# Side-chain changes in a minibinder against RNA polymerase subunit beta

The target was the beta subunit of DNA-directed RNA polymerase from Coriobacteriia, in a sequence that may represent a single domain.

Target sequence: MFPVRTTARFDVNIRRITQNLYFSGIEDPDQGLKTSLVAALVNVRTFPEAYPRTGKARRRFVFEFRSIPHVVLYAFDGELVVLHDIHFARSAQTAHWLSE

Starting binder, 94 residues: MKTKKELRDERAFEIFIKVKDGLFEVLDYIIKNSKSEKEKKEARTLRQVIKNNYRYYAEYGDYGVAKDAAEDAIKSTKKALPKYDVKYLFKYLN

A model of the two together, with the target as the first chain:
């Protein structure tokens, strides 16, 4: 499996998503979201080039937490997976990524 | 009435479905019949990746990248499981 790193933007947005889930009444969203993300990352770290492209240099994957889909924008340079951003799959930001 | 873009995107998704089904046939054969636990594990993981990508495309109507995703799935399978012929699936990409 390839190593993974995050960006500051990813770290900010995963905290923002966690807060939104908390206010929506989701129990223990911080640990639960991280567990679901880590489980999805096993597959991404194994086959980082099997996921759909988003523009020239980026790719994306989807995972669910409590039946709520999240899209993660990442890059793979042949050695390292870098998580650049995360949003709810239905968000305006996800729509912007897909239009690129 | 569908636009030209919508028709092109739906064709890309139909191509992905054909490639996905062909890859699943090969991967399911490996999972059932391979004597290598490494090959079985890789085949199971690839199958799950491709299945999850299909579900995402279908649920969100994200068909515009489906043809590229089909190509990437064939390439990833060929690289991970080189003993098994999947190159014939490239014909569906045309």
């Amino acid at each position: 499996m390839f190593p993974v790193r995050t960006t500051a933007r990813f770290d900010v947005n995963i905290r923002r998503i966690t807060q939104n889930l908390y206010f929506s009444g989701i129990e223990d969203p911080d640990q639960g979201l991280k567990t679901s993300l880590v489980a999805a990352l096993v597959n991404v770290r194994t086959f980082p080039e099997a996921y759909p492209r988003t523009g020239k240099a980026r790719r994306r994957f989807v995972f669910e937490f409590r039946s709520i889909p999240h899209v993660v924008l990442y890059a793979f340079d042949g050695e390292l997976v870098v998580l650049h951003d995360i949003h709810f799959a239905r968000s305006a930001q996800t729509a912007h990524w897909l239009s690129e | 009435m569908k636009t030209k873009k919508e028709l092109r995107d739906e064709r890309a998704f139909e191509i992905f479905i054909k490639v996905k089904d062909g890859l699943f046939e090969v991967l399911d054969y490996i999972i059932k019949n391979s004597k290598s636990e490494k090959e079985k594990k890789e085949a199971r993981t690839l199958r799950q990746v491709i299945k999850n990508n299909y579900r995402y495309y279908a649920e969100y109507g994200d068909y515009g990248v489906a043809k590229d995703a089909a190509e990437d799935a064939i390439k990833s399978t060929k690289k991970a499981l080189p003993k098994y012929d999947v190159k014939y699936l490239f014909k569906y990409l045309n």

The site combined helix, strand and loop. Beside the target's helical N43 and T46, a loop presented F47, E49, A50, Y51, P52 and R53, offering nonpolar surfaces, charges and exposed backbone. The target's strands added R59, R60, V62, E64 and P69.

The binder met this surface mainly with its second and third helices. Its T45, L46 and A80 gathered around target F47, while its Y56 and Y60 lay against the strands. Salt bridges joined binder D62 to target R60, binder D72 to target R53 and R59, and binder K79 to target E49.

All structures and shifts in binding described here were computed, and none was checked by experiment.

## Trial 1: A to Y at position 80

Due to the change from A to Y at position 80, the predicted interaction was undermined. In the binder's third helix, the methyl group of A80 had rested against target F47. The tyrosine variant could not be placed reliably, so its contacts were unknown, though a phenol ring may have been too large for the space.

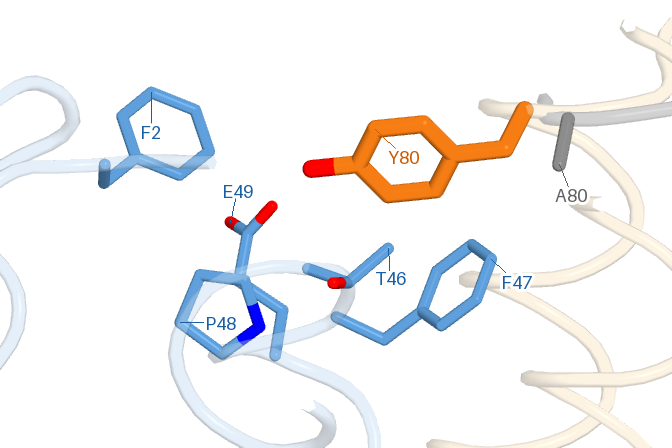
A to Y at position 80 near target T46, F47, P48 and E49, with the old side chain in gray, the new one in orange and target residues in blue. In every panel, a dashed line is a polar contact in that particular model; the text counts only contacts that most of the models share.

## Trial 2: A to V at position 80

The variant with A to V at position 80 was predicted to bind far less strongly than the starting design. Alanine's contact with target F47 gave way to an uncertain binding arrangement. Valine branches close to the backbone and suits helices less well, so even this modest enlargement may have been hard to accommodate.

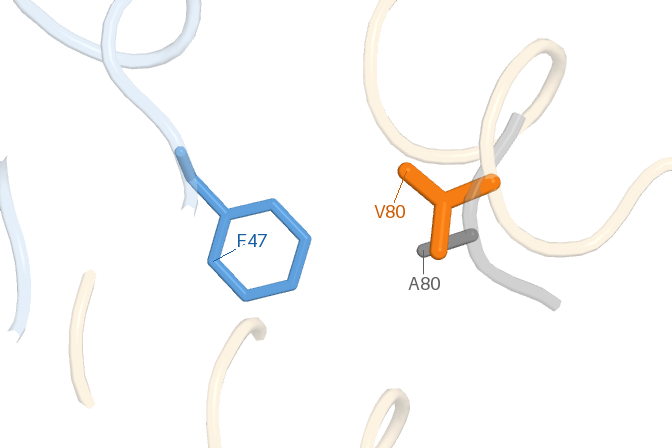
A to V at position 80, beside target F47.

## Trial 3: A to F at position 80

Changing A to F at position 80 yielded a binder expected to grip far less firmly than the starting design. Aromatic rings often pair favorably, but no dependable complex emerged to pair this one with target F47. Together, the substitutions suggested that the helix approached F47 too closely to admit much more than a methyl group. A80 was retained.

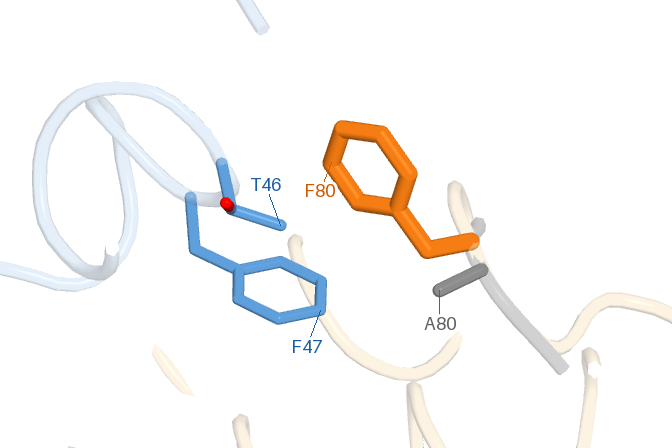
A to F at position 80, with target T46 and F47.

## Trial 4: S to Y at position 76

For S to Y at position 76, the computed call was far worse. Serine, in the third helix, had only grazed target E49 and A50, and the tyrosine variant had no trustworthy placement. A light contact need not imply spare room, and the ring probably crowded the target loop.

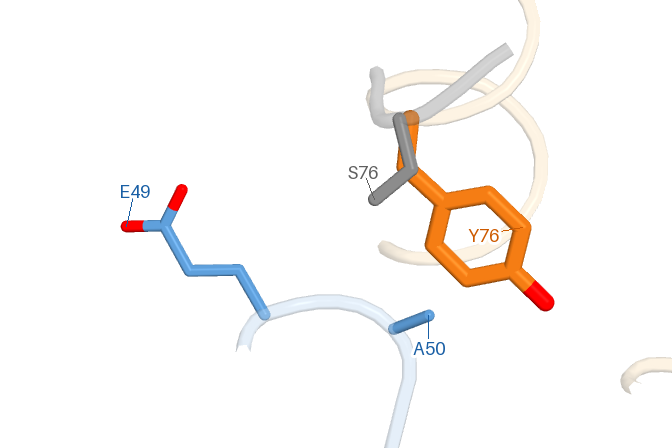
S to Y at position 76, with target E49 and A50.

## Trial 5: D to M at position 62

With D to M at position 62, predicted affinity decreased sharply. The aspartate, in the loop between the binder's second and third helices, had formed a salt bridge with target R60. Neutral methionine could not supply that pairing, a plausible cause, although the variant's structure was too uncertain to confirm it. The starting design remained the current lead.

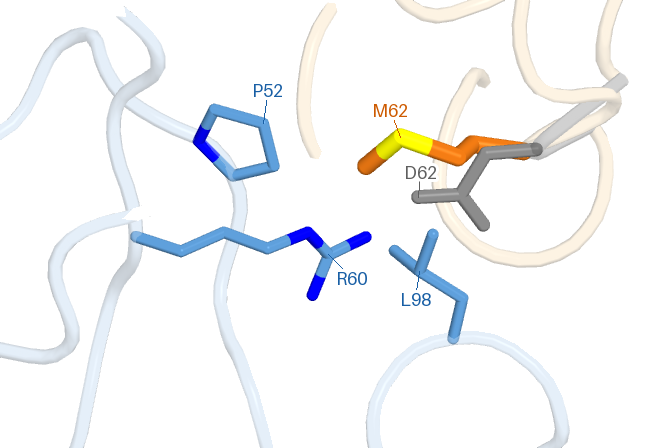
D to M at position 62, with target P52, R60 and L98.

## Trial 6: E to D at position 42

Changing E to D at position 42 reinforced the modelled interaction. Glutamate, in the second helix, had scarcely reached target F47, whereas aspartate settled against it. The change kept the charge and removed a methylene group, which pointed to local fit as the source of the gain. This variant became the current lead.

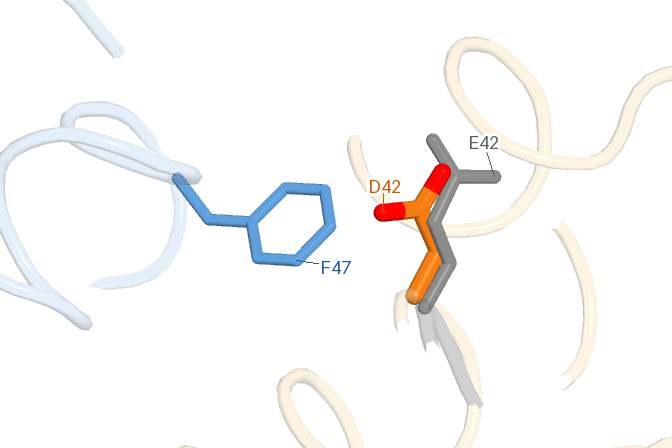
E to D at position 42, beside target F47.

## Trial 7: V to I at position 49

The variant with V to I at position 49 was predicted to bind more strongly than the current lead. From the second helix, valine had touched target N43, A50 and Y51. Isoleucine kept these neighbors and also reached F47, its extra carbon apparently filling a small gap. Binder S76 also gained a hydrogen bond to the backbone of target A50. I49 was carried forward with D42.

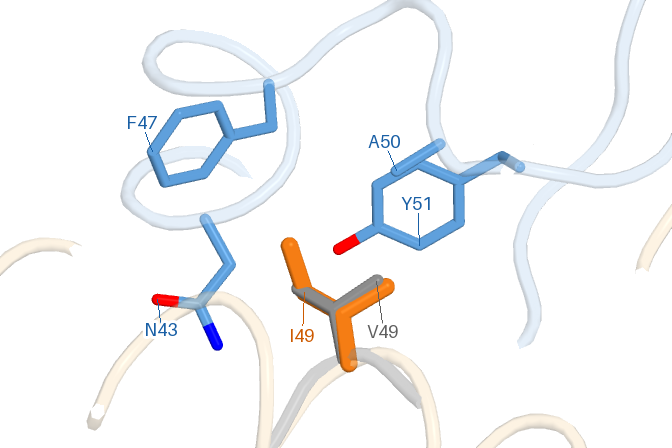
V to I at position 49, among target N43, F47, A50 and Y51.

## Trial 8: D to T at position 42

Changing D to T at position 42 yielded a binder expected to grip far less firmly than the current lead. Threonine merely brushed target F47. Binder T45 also lost its contact with target T46, binder S76 its hydrogen bond to target A50, and binder K79 its salt bridge with target E49. Losses on both helices suggested that the branched residue had altered how the binder sat.

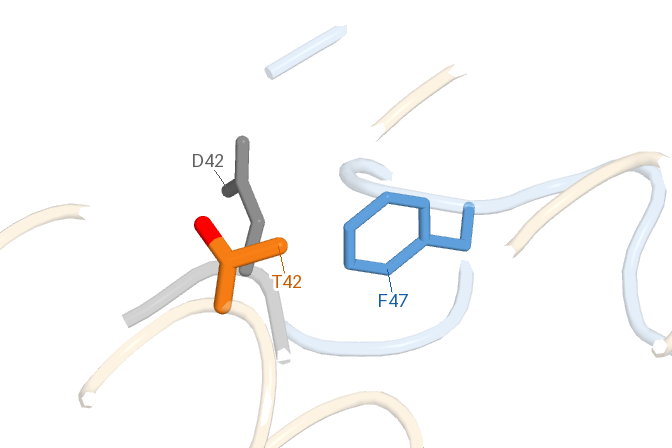
D to T at position 42, beside target F47.

## Trial 9: D to M at position 42

For D to M at position 42, the computed call was worse. Methionine lay against target F47 as aspartate had, so the contacts did not explain the difference. Greater hydrophobicity beside an aromatic ring was no guarantee of improvement, and D42 stayed.

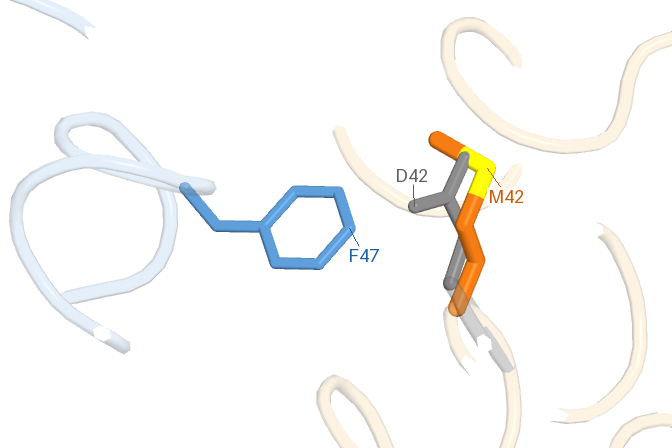
D to M at position 42, beside target F47.

## Trial 10: Y to D at position 60

With Y to D at position 60, predicted affinity was roughly maintained. Tyrosine, late in the second helix, had leaned on target P69 and R90. Aspartate instead formed a salt bridge with R90, while binder T45 lost touch with target T46. The new charge pair may have offset the lost packing. The current lead kept Y60.

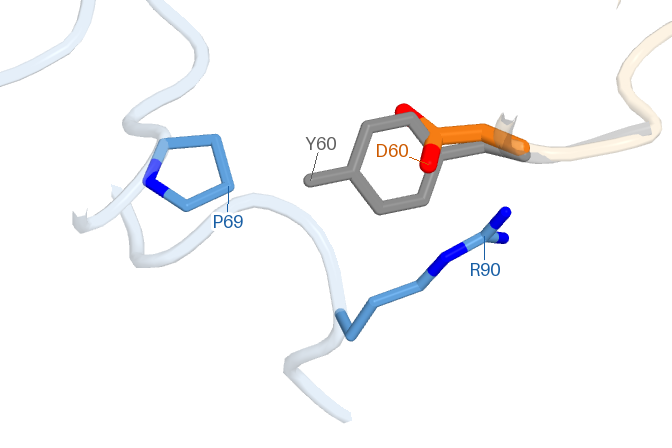
Y to D at position 60, with target P69 and R90.

## Trial 11: I to W at position 49

Due to the change from I to W at position 49, the predicted interaction was severely undermined. Isoleucine had nestled among target N43, F47, A50 and Y51, but tryptophan gave no credible bound arrangement. A space that suited isoleucine better than valine was presumably still too small for an indole ring.

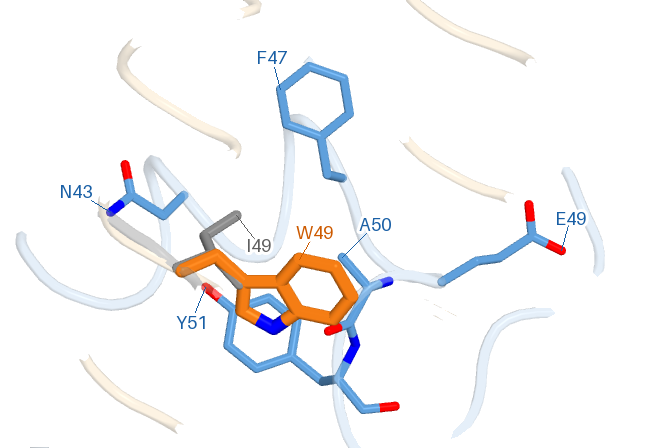
I to W at position 49, laid onto the earlier design's pose, with target N43, F47, E49, A50 and Y51.

## Trial 12: D to S at position 72

The variant with D to S at position 72 was predicted to bind far more strongly than the current lead. Aspartate, in the third helix, had formed salt bridges with target R53 and R59. Serine instead sat against target A50 and made hydrogen bonds to target R59 and the backbone of target Y51. A turn away, binder D68 came to rest against target P52 and R53 and hydrogen-bonded to the latter's backbone.

In exchange, binder N53 lost its hydrogen bond to the backbone of target A50, binder Y57 its contact with target P52, and binder D62 its salt bridge with target R60. The smaller side chain probably let the third helix settle closer to the target loop. Salt bridges carry a cost in stripping water from charged groups, so a snug neutral contact can outweigh them. S72 joined D42 and I49 in the current lead.

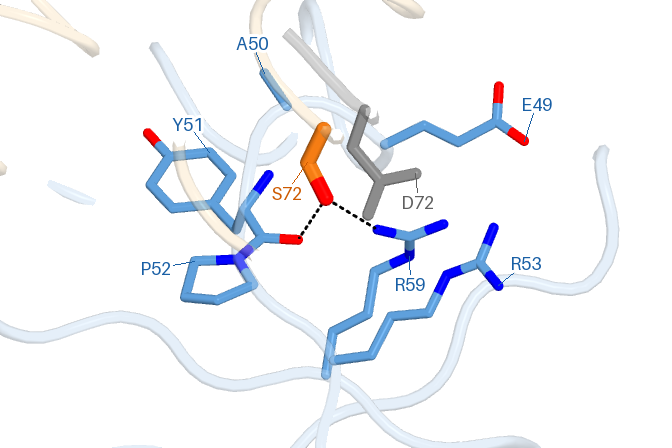
D to S at position 72, with target E49 through R53 and R59.

## Trial 13: S to N at position 72

Changing S to N at position 72 yielded a binder expected to grip less firmly than the current lead. Asparagine preserved the contacts with target A50 and Y51 but lacked the hydrogen bond to target R59, and binder D68 parted from target P52. Salt bridges from binder R55 to target E64 and binder D62 to target R60 returned without making up the deficit. Like aspartate, asparagine may have been too large for the closer fit.

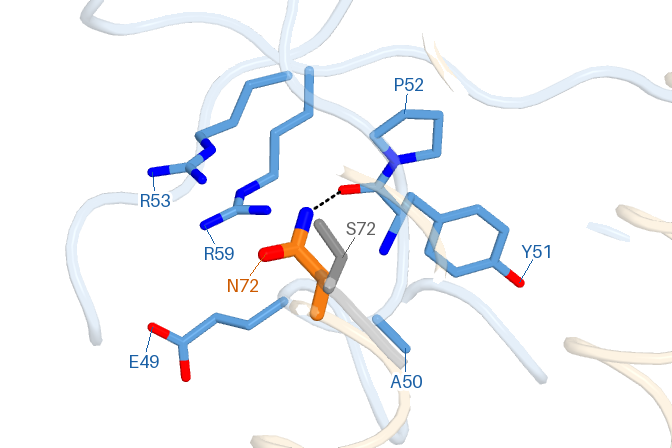
S to N at position 72, with target E49 through R53 and R59.

## Trial 14: Y to H at position 56

For Y to H at position 56, the computed call was no real difference. Either ring reached from the second helix to target V62, and with histidine, binder D62 regained its salt bridge to target R60. A smaller aromatic side chain seemed adequate here, but the change was not carried forward.

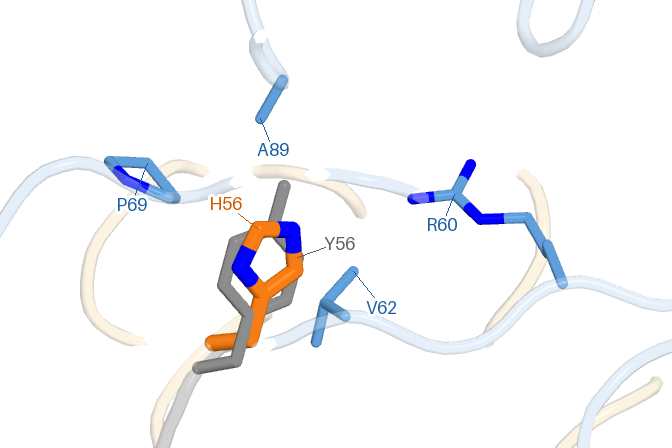
Y to H at position 56, with target R60, V62, P69 and A89.

## Trial 15: D to R at position 42

With D to R at position 42, predicted affinity was about maintained. Arginine still lay against target F47, although binder S76 lost its hydrogen bonds to the backbone of target E49 and A50. Because arginine was tolerated here, while glutamate, threonine and methionine had trailed aspartate in earlier backgrounds, neither charge nor length alone accounted for this position. D42 was retained.

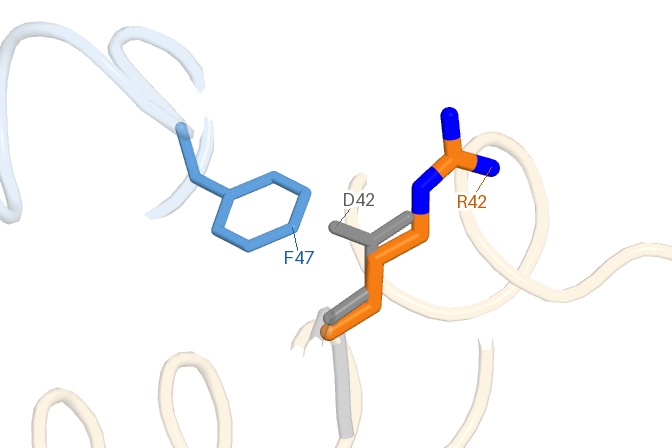
D to R at position 42, beside target F47.

## Trial 16: K to M at position 75

Changing K to M at position 75 left the predicted strength of the interaction essentially undisturbed. Neither side chain made lasting contact with the target from this third-helix position. Binder T45 drew away from target N43, and binder S76 lost its bonds to the backbone of target E49 and A50, apparently at little cost. The current lead kept K75.

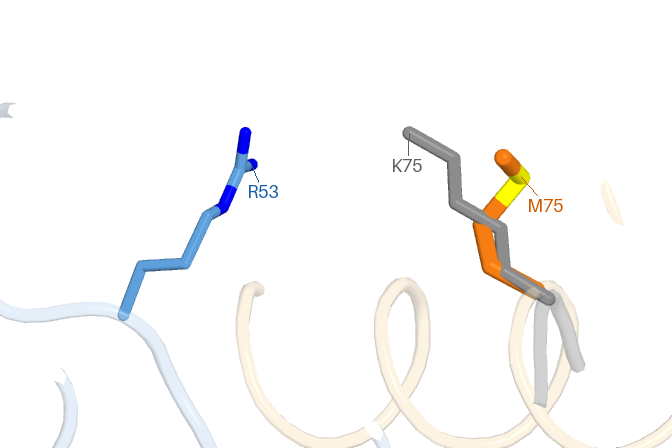
K to M at position 75, with target R53.

## Trial 17: A to S at position 69

The variant with A to S at position 69 was predicted to bind about as strongly as the current lead. Both small side chains fitted between the third helix and the ring of target P52. Binder D62 recovered its salt bridge with target R60, while binder T45 lost contact with target N43. The added hydroxyl brought no evident advantage, and A69 stayed.

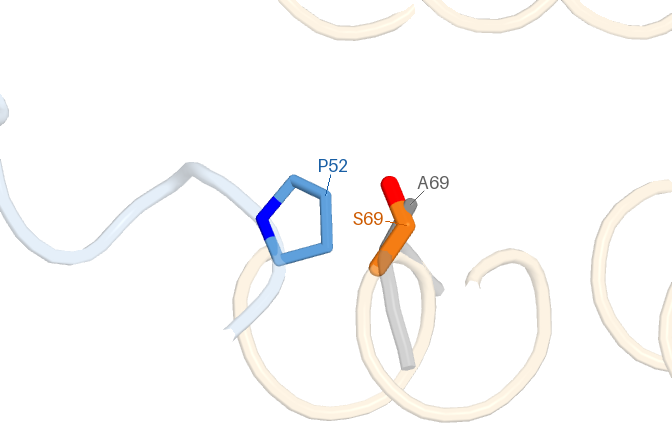
A to S at position 69, beside target P52.

## Trial 18: Y to D at position 56

Changing Y to D at position 56 yielded a binder expected to grip less firmly than the current lead. Aspartate still touched target V62, and binder D62 paired again with target R60, but binder D68 lost its contact with target P52. Since histidine had been tolerated, a ring probably covered the nonpolar valine better than a short, charged carboxylate could.

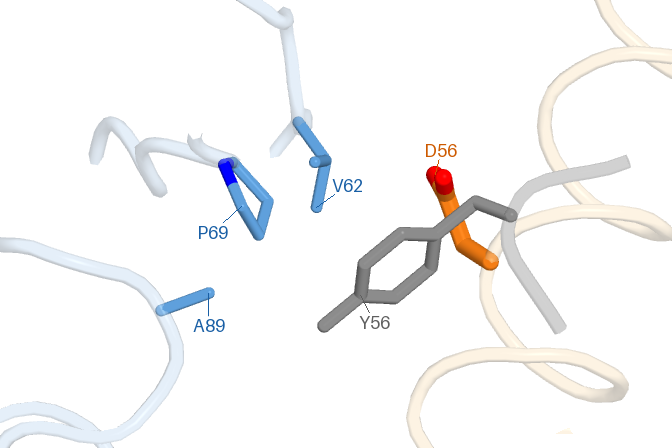
Y to D at position 56, with target V62, P69 and A89.

## Trial 19: R to Y at position 55

For R to Y at position 55, the computed call was no appreciable difference. This second-helix arginine had paired with target E64 in the starting design but had no persistent target partner in the current lead. Tyrosine found none either, which probably explained the neutral result. R55 was kept.

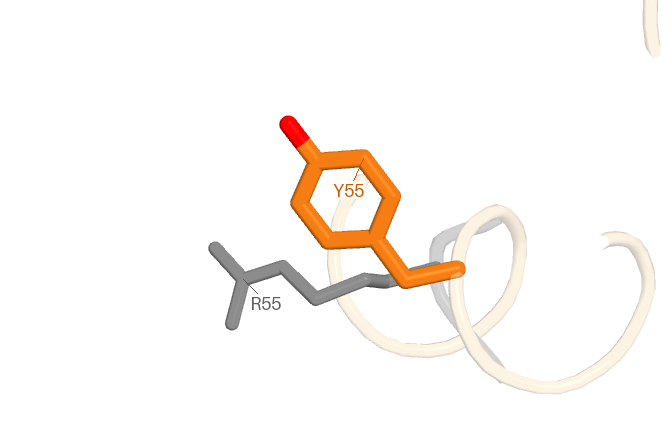
R to Y at position 55, with no target residue near enough to be drawn.

## The final design

The best design combined E to D at position 42, V to I at position 49 and D to S at position 72. It ranked far above the starting design in the predictions, and its interface was modelled with confidence.

Final sequence: MKTKKELRDERAFEIFIKVKDGLFEVLDYIIKNSKSEKEKKDARTLRQIIKNNYRYYAEYGDYGVAKDAAESAIKSTKKALPKYDVKYLFKYLN

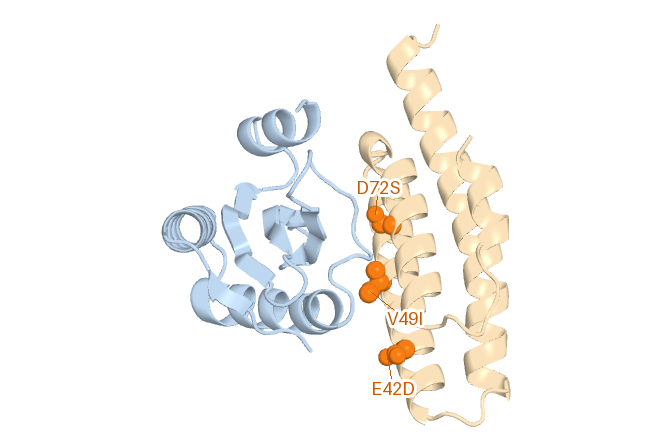
The whole final complex, with the target in pale blue, the binder in pale orange and the changed side chains D42, I49 and S72 as orange spheres.

## What the target wants from a binder

The predictions favored a close fit to the target loop from F47 to R53. Binder D42, T45, L46, I49 and A80 surrounded target F47. Position 49 did best with isoleucine, a medium-sized aliphatic residue, and position 80 with alanine. Position 42 favored aspartate and tolerated arginine, without following a simple chemical rule.

Along the third helix, the predictions favored small side chains. Serines at positions 72 and 76 hydrogen-bonded to the target's backbone, as did binder D68, while alanine or serine at position 69 fitted against target P52. Over the target's strands, position 56 preferred a ring beside target V62. Binder positions 55, 60 and 75 each tolerated the one substitution tried.

The changes to avoid, by these predictions, were added bulk at position 80, large rings at 49 or 76, aspartate or asparagine at 72, threonine or methionine at 42, and aspartate at 56. Methionine at 62 was also strongly disfavored in the starting design. Salt bridges alone were an unreliable guide, since the largest predicted gain came when a small neutral residue replaced a charged one and engaged the target's backbone.